# Minibinder variants against an Actinomycetes polyketide cyclase/dehydrase

The target is a polyketide cyclase/dehydrase from Actinomycetes.

Target sequence: MFADYLSQEQTIAAAISTTIDIQASPHAVWDVLTDFAAYRDWNPFMNRIEGVPEVGTKLVVHMSPPGGRGMTFKPTVLAATPGRELRWLGTLGVRGLFDGEHSFVLTANADGTTHLSHCERFTGVLVALFKSTLNNSHAGFEAFNSALKQRVETAHLPR

Starting binder sequence: GYDLDDPEDLREYKKEMIRKFIKAAEESGDNPLKFVAYFIGLPGPLPFPDDYVSKEEQKRIKKESLEFFRRELKKLENGEDVEMNLEPQ

Predicted structure:
């Protein structure tokens, strides 16, 4: 009973981890990534985000997966460092029940282009129930990454 | 109704929401997936084939969810805060 607060035995974790190289500077990628009003023009996974990328604010994230119903969730921004990191935490119901920490980490490659790490970590008592469904979401992250790459590279043609 | 800008009303609202979650889980009977529908709006329908999650695992998740909700309710009763998503999905 007293070990019930320790999340390791009662919390199941799952993760989605994707990467992509983008032929533009981290600052150029950041500008497209945080231009939330334009998402409907290019983003096949998240068709709109409302709010500001500032630590502690709540966003309204609208997802419209292909062939599925749209959904909306309201995560809290955990990090928003221009050209480096955008991170947020979404909670379903009560914190600890089903939480998703979504992250975009930008690092400069040696040639000045960007390595994007686009990940989400899921934790909570309900994660085991949805483990297979969460694993199937990987394709949505890759579609996001490819569309972001295309949008940034078209707007910021190298050379 | 509750004034969610008033800290005492907000705490009482959180207690009421968690009590509803507990009630839904207790009333789910032999179908633990039913209680999930009461307290979360997950993306899309819950398309679980009968063998997607075993009956034993479903019972375990229900038991763990009830223990979790009861712990969070006790925190609120003891004056601790509980972080909740109070917005509809």
């Amino acid at each position: 009973m007293f070990a019930d607060y320790l999340s390791q035995e009662q919390t199941i974790a799952a993760a989605i981890s994707t990467t992509i190289d983008i032929q533009a500077s981290p600052h150029a990628v950041w500008d497209v990534l945080t231009d939330f009003a334009a998402y409907r023009d290019w983003n096949p996974f998240m068709n709109r985000i409302e709010g500001v990328p500032e630590v502690g604010t709540k966003l309204v994230v609208h997802m419209s997966p292909p062939g599925g119903r749209g959904m909306t969730f309201k995560p809290t921004v955990l990090a928003a460092t221009p050209g480096r990191e955008l991170r947020w935490l979404g909670t379903l119901g009560v914190r600890g029940l089903f939480d998703g920490e979504h992250s975009f980490v930008l690092t400069a490659n040696a040639d000045g282009t960007t390595h994007l790490s686009h990940c989400e970590r899921f934790t909570g008592v309900l994660v085991a129930l949805f483990k297979s469904t969460l694993n199937n979401s990987h394709a949505g992250f890759e579609a996001f990454n490819s569309a972001l790459k295309q949008r940034v590279e078209t707007a910021h043609l190298p050379r | 109704g509750y004034d969610l800008d008033d800290p005492e009303d907000l705490r009482e609202y959180k207690k009421e929401m968690i009590r509803k979650f507990i009630k839904a889980a207790e009333e789910s009977g032999d179908n633990p997936l039913k209680f999930v529908a009461y307290f979360i709006g997950l993306p899309g329908p819950l398309p679980f084939p009968d063998d997607y999650v075993s009956k034993e695992e479903q019972k375990r998740i229900k038991k763990e969810s009830l223990e979790f909700f009861r712990r969070e309710l006790k925190k609120l009763e003891n004056g601790e805060d509980v972080e909740m998503n109070l917005e509809p999905q």

All structures and binding effects here are computed and would need testing by experiment.

## Round 1: N85T and E87Y

Both substitutions lie in the binder's C-terminal loop, where N85 hydrogen-bonds to the backbone of target T91 and G93, and E87 forms a salt bridge with target K74. The variant ranks far lower than the start, which remains the incumbent, or best design so far. No reliable binding pose emerges. Threonine may lack asparagine's reach, and tyrosine removes the charge, but their effects cannot be separated.

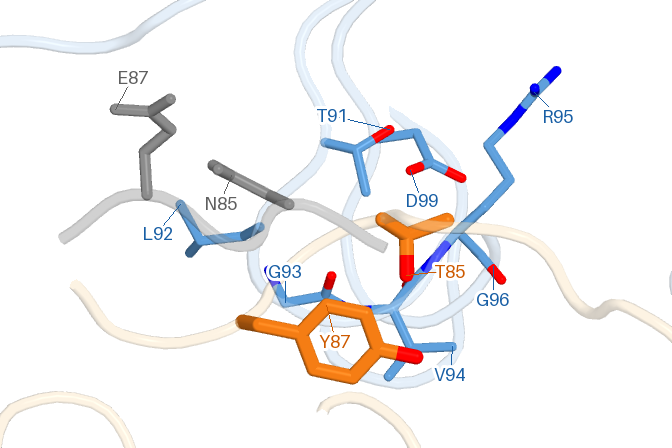
N85T and E87Y overlaid on the earlier pose near target T91, G93 and R95, with old side chains gray, new ones orange and target residues blue. Dashes in these pictures mark polar contacts in a single prediction; only those that persist from model to model count as bonds in the text.

## Round 2: L42F and E87W

Binder loop residue L42 has no stable target contact, whereas E87 pairs with target K74. Predicted affinity falls. The binder adopts a different pose, in which neither new ring engages the target consistently. Losing the salt bridge may contribute, as may the added bulk in either loop.

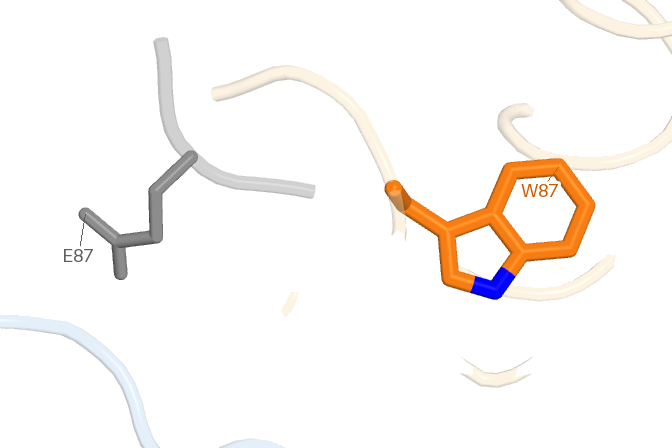
E87W, with the old binder superimposed on the new pose and no target residue near enough to show.

## Round 3: R71K and E83D

R71, in binder helix 3, makes no lasting contact, while loop residue E83 holds target R95 through packing, a salt bridge and a hydrogen bond between backbones. The pair underperforms badly in silico, leaving the pose uncertain. Both charges are conserved, so geometry is the likelier cause: the shorter aspartate may be unable to satisfy the salt bridge and backbone pairing together.

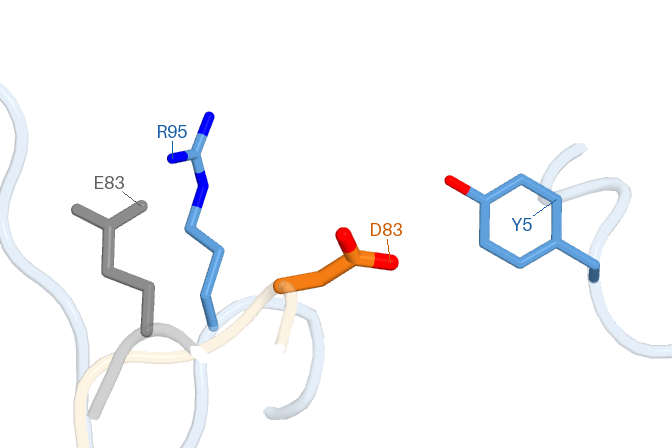
E83D overlaid on the earlier pose, beside target Y5 and R95.

## Round 4: F21M and F69I

F21 in binder helix 1 rests against target V94, and F69 in helix 3 against target L97. The predicted effect is strongly negative, and the binder cannot be placed with confidence. Both replacements are hydrophobic, which suggests that ring size or shape matters at one or both positions.

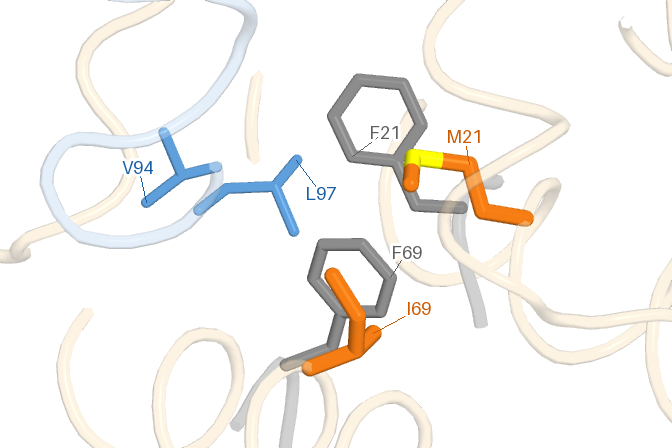
F21M and F69I overlaid on the earlier pose, with target V94 and L97.

## Round 5: F48P

Binder loop residue F48 lies against target L129 and F130. The proline variant scores far below the incumbent and has no dependable pose. The substitution creates three consecutive prolines, so a distorted loop backbone may matter more than the missing ring.

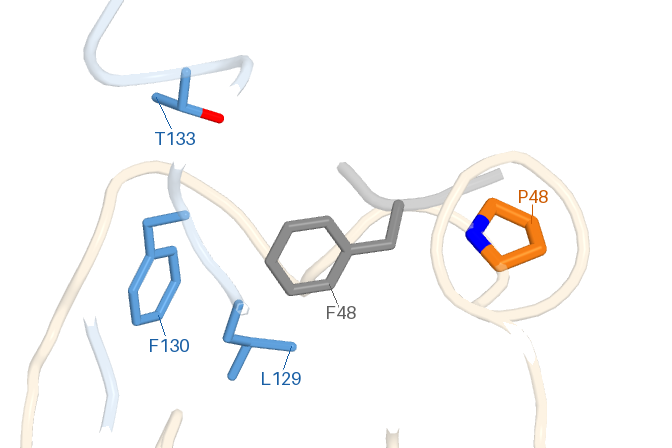
F48P overlaid on the earlier pose, near target L129, F130 and T133.

## Round 6: F68A and M84F

From binder helix 3, F68 covers target V94, G96 and L97, while M84 reaches the same valine from the C-terminal loop. Predicted affinity falls sharply, with no trustworthy arrangement of the complex. Alanine probably leaves a hydrophobic gap, although the rigid ring at position 84 could also interfere.

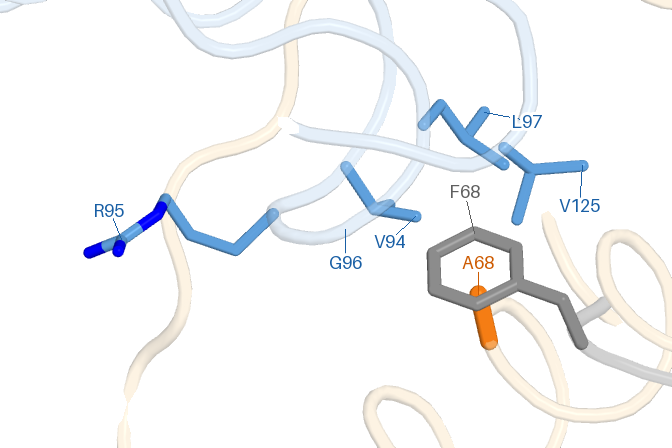
F68A beside target V94, G96, L97 and V125.

## Round 7: F21Y

This substitution adds a hydroxyl to binder F21, the helix 1 ring that meets target V94. The variant ranks higher and becomes the incumbent, carrying Y21 forward. Tyrosine touches the same valine, so the contacts do not explain the gain. Its hydroxyl may suit a partly exposed position while the ring preserves the packing.

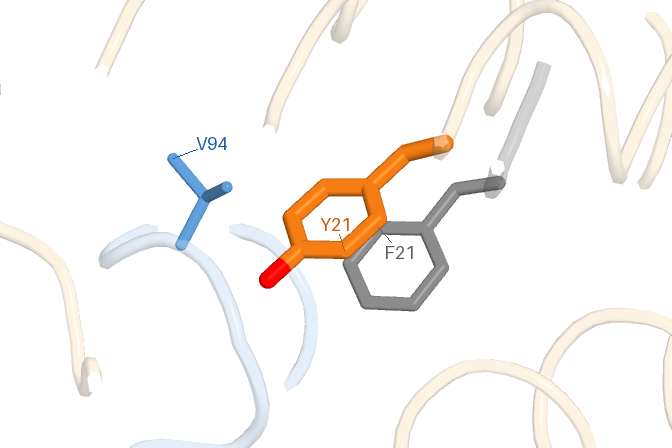
F21Y beside target V94.

## Round 8: D50N and E64L

Binder loop residue D50 has no persistent target partner, and E64 in helix 3 only grazes target V125. The ranking is essentially unchanged, and the incumbent stays. N50 and L64 engage the target as little as their predecessors. Binder F48 gains contact with target T133, and binder I61 with target A128, without evident benefit.

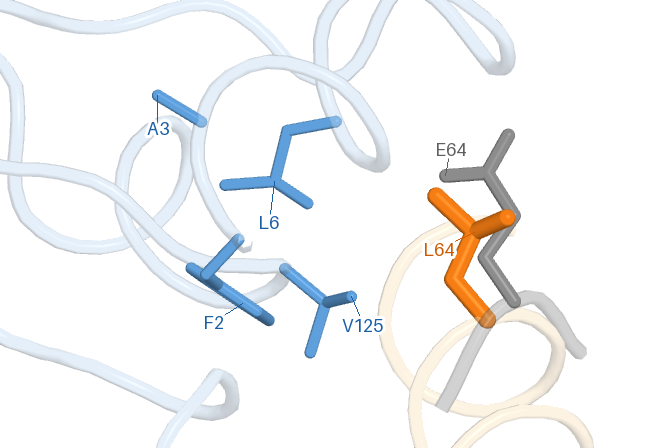
E64L with target F2, A3, L6 and V125.

## Round 9: F68D

In the incumbent, binder F68 spans target V94, G96, L97 and V125. Aspartate here ranks far lower, and no convincing pose is found. The likely cost is twofold: a broad packing surface disappears, and a charge that needs water or a polar partner faces a nonpolar patch.

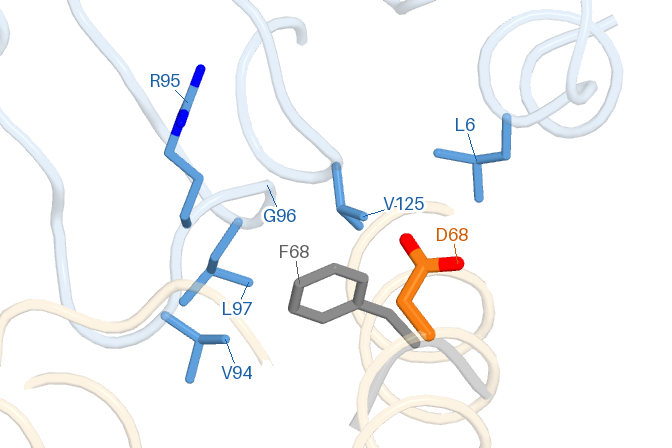
F68D overlaid on the earlier pose, near target V94, G96, L97 and V125.

## Round 10: F68W

Tryptophan enlarges the binder ring that covers target V94, G96, L97 and V125. The variant underperforms in silico by a wide margin. W68 hydrogen-bonds to the backbone of target R95 and still meets G96 and V125, but loses V94 and L97. Binder F39 and F69 gain contacts with target G93 and V94, respectively. These additions apparently cannot replace phenylalanine's fit against the two hydrophobic side chains.

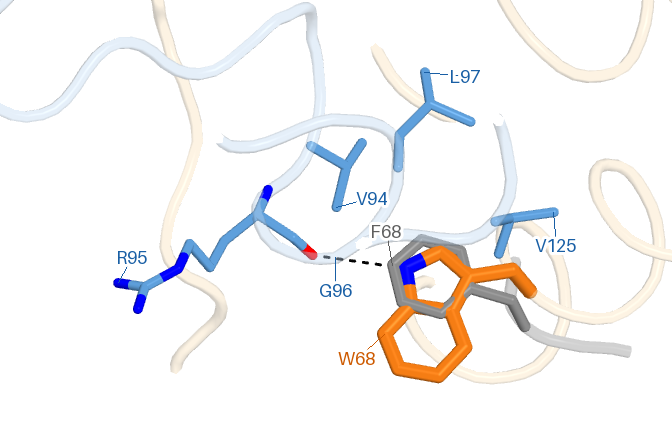
F68W among target V94, R95, G96, L97 and V125.

## Round 11: E72D and N85S

E72 in binder helix 3 leans on target V94, and binder N85 bonds to the backbone of target T91 and G93. Predicted affinity falls steeply, and the pose becomes unreliable. Both replacements are shorter and may fail to reach their partners. As in round 1, the role of N85 is suggested but not isolated.

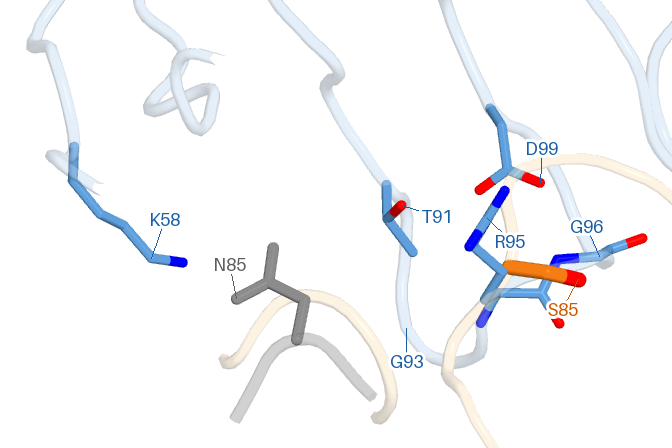
N85S overlaid on the earlier pose, near target T91, G93 and R95.

## Round 12: V36N and F69Y

V36 in binder helix 2 contacts target L126 in the incumbent, and binder F69 contacts target L97. The pair scores below the incumbent. Y69 keeps its partner, whereas N36 has no regular contact; binder L42 and F48 pick up target L92 and T133, respectively. A polar amide probably suits this hydrophobic surface poorly, though the new hydroxyl may share the blame.

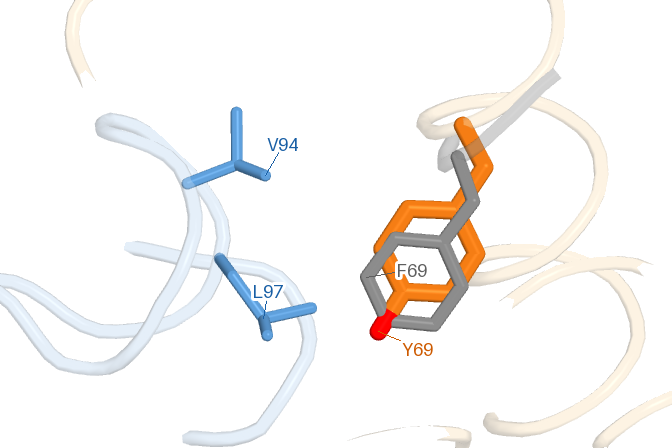
F69Y beside target V94 and L97.

## Round 13: S65A

S65, in binder helix 3, brushes target V125 and L126. The predicted effect is positive, and A65 joins Y21 in the new incumbent. Alanine only skims target V125, and binder L46 loses its contact with target F130, so the contacts offer no explanation. Alanine's preference for helices and its nonpolar character are plausible reasons.

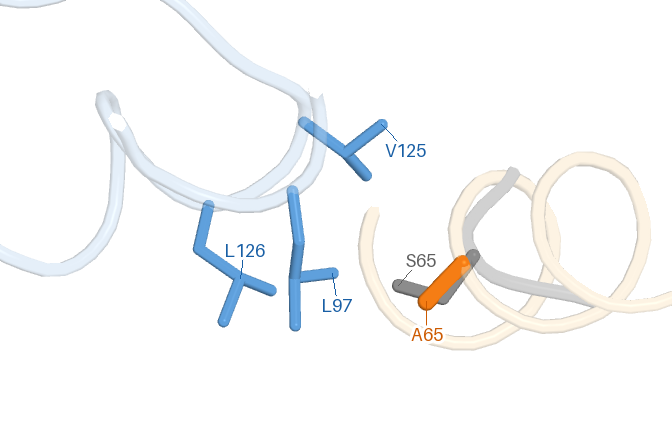
S65A near target L97, V125 and L126.

## Round 14: F48Y

Binder loop residue F48 now makes only glancing contact with target F130. Tyrosine scores about level with the incumbent and is not retained. Y48 has no sustained target contact, suggesting that the ring contributes little in this background.

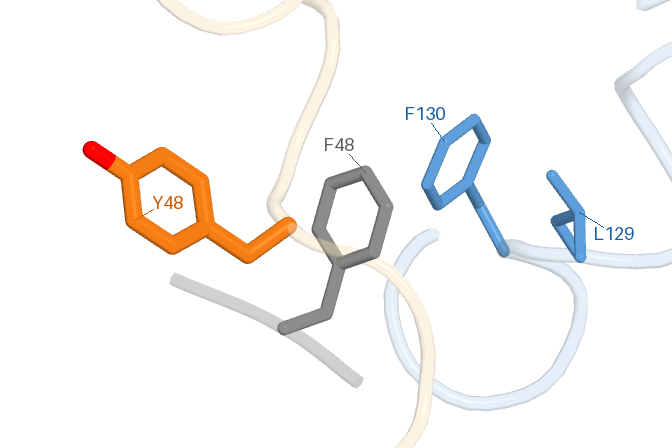
F48Y with target L129 and F130.

## Round 15: R60M and M84E

R60 in binder helix 3 lacks a consistent target contact, while loop residue M84 sits against target V94. The variant ranks far lower, and its placement is unresolved. A carboxylate beside valine is the more obvious liability. Together with round 6, this hints that position 84 needs a flexible nonpolar chain, although neither round changes it alone.

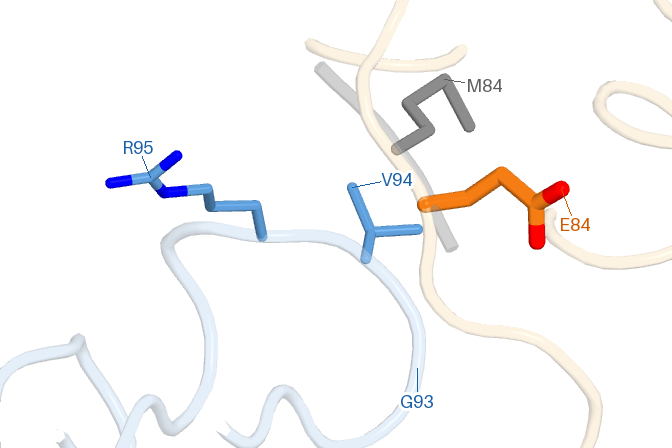
M84E near target G93, V94 and R95.

## Round 16: E87D

In this incumbent, binder loop residue E87 makes only marginal contact with target K58 and K74. Predicted affinity holds roughly steady, so glutamate stays. D87 forms a salt bridge with target K58 and rests against K74. Such an ion pair may bring little net benefit where water competes for both charges.

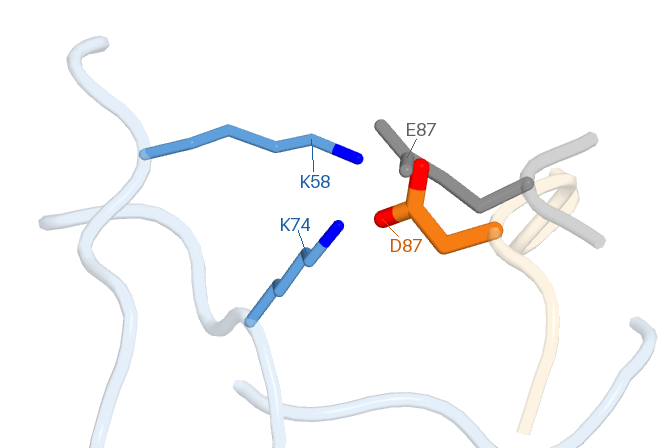
E87D with target K58 and K74.

## Round 17: L33Y and F39M

Both positions lie in binder helix 2, where L33 meets target L129 and F39 meets target L92, G93 and L97. The variant outperforms the incumbent in silico, and both substitutions are kept. Y33 lies against target L129 and F130 and hydrogen-bonds to the L129 backbone. M39 retains target L92 and L97, while binder V36 gains target F130. Tyrosine's combination of packing and hydrogen bonding is an attractive explanation, but methionine's flexibility may also help the helix settle.

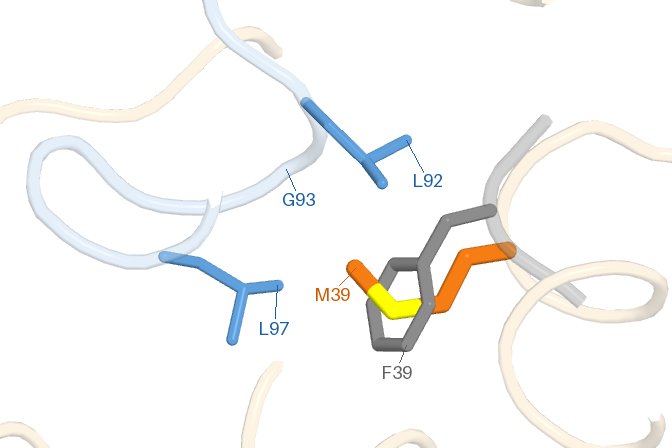
F39M beside target L92, G93 and L97.

## Round 18: F48E and P49D

In the loop after binder helix 2, F48 contacts target F130 and P49 lightly touches target S132. The predicted effect is about neutral, and the incumbent stands. E48 holds no target contact, while D49 meets target S132 and hydrogen-bonds to its backbone. The changes may offset each other, or both may matter little.

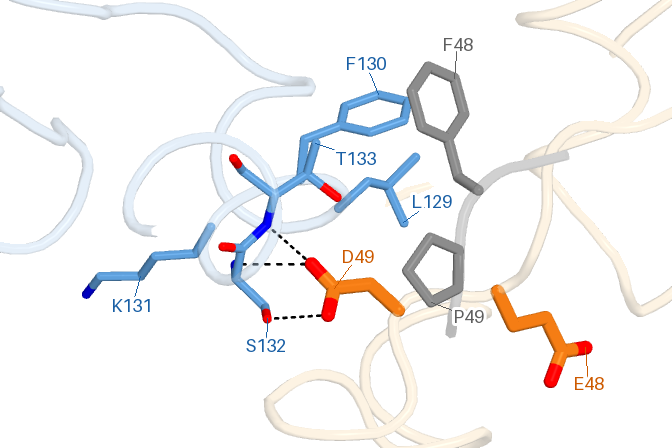
F48E and P49D near target L129, F130 and S132.

## The final design

The best design overall comes from round 17. It carries F21Y, L33Y, F39M and S65A, ranks far higher than the start and has a confidently predicted interface.

Final binder sequence: GYDLDDPEDLREYKKEMIRKYIKAAEESGDNPYKFVAYMIGLPGPLPFPDDYVSKEEQKRIKKEALEFFRRELKKLENGEDVEMNLEPQ

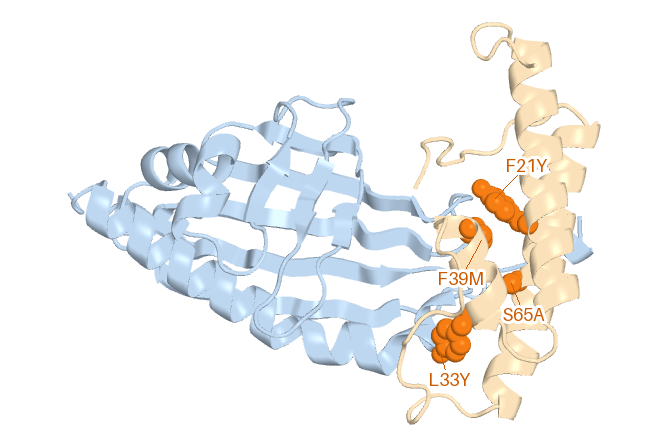
The whole final complex, with the target pale blue, the binder pale orange and side chains that differ from the start as orange spheres.

## What the target wants from a binder

The predictions favor a closely fitted hydrophobic surface around target V94 and L97. Binder F68 is the clearest requirement, since both a charged residue and a larger ring rank far lower. Binder I18, Y21, M39, F69, E72 and M84 complete this surface, with tyrosine preferred over phenylalanine at position 21. Nearby, alanine is favored over serine at position 65.

Along the same target loop, the models favor polar groups of the original length: binder E83 paired with target R95, and binder N85 bonded to the backbone of target T91 and G93. Shortening these side chains or placing a charge at binder position 84 looks risky, though that evidence comes from paired substitutions.

On the target helix, L126, L129 and F130 are predicted to suit nonpolar partners such as binder F35, V36 and I61, with Y33 supplying both a ring and a hydrogen bond. A polar residue at binder position 36 is probably best avoided. Binder position 48 tolerates tyrosine, or glutamate alongside D49, but not proline. Extra peripheral contacts bring little predicted benefit, so preserving the central fit comes first.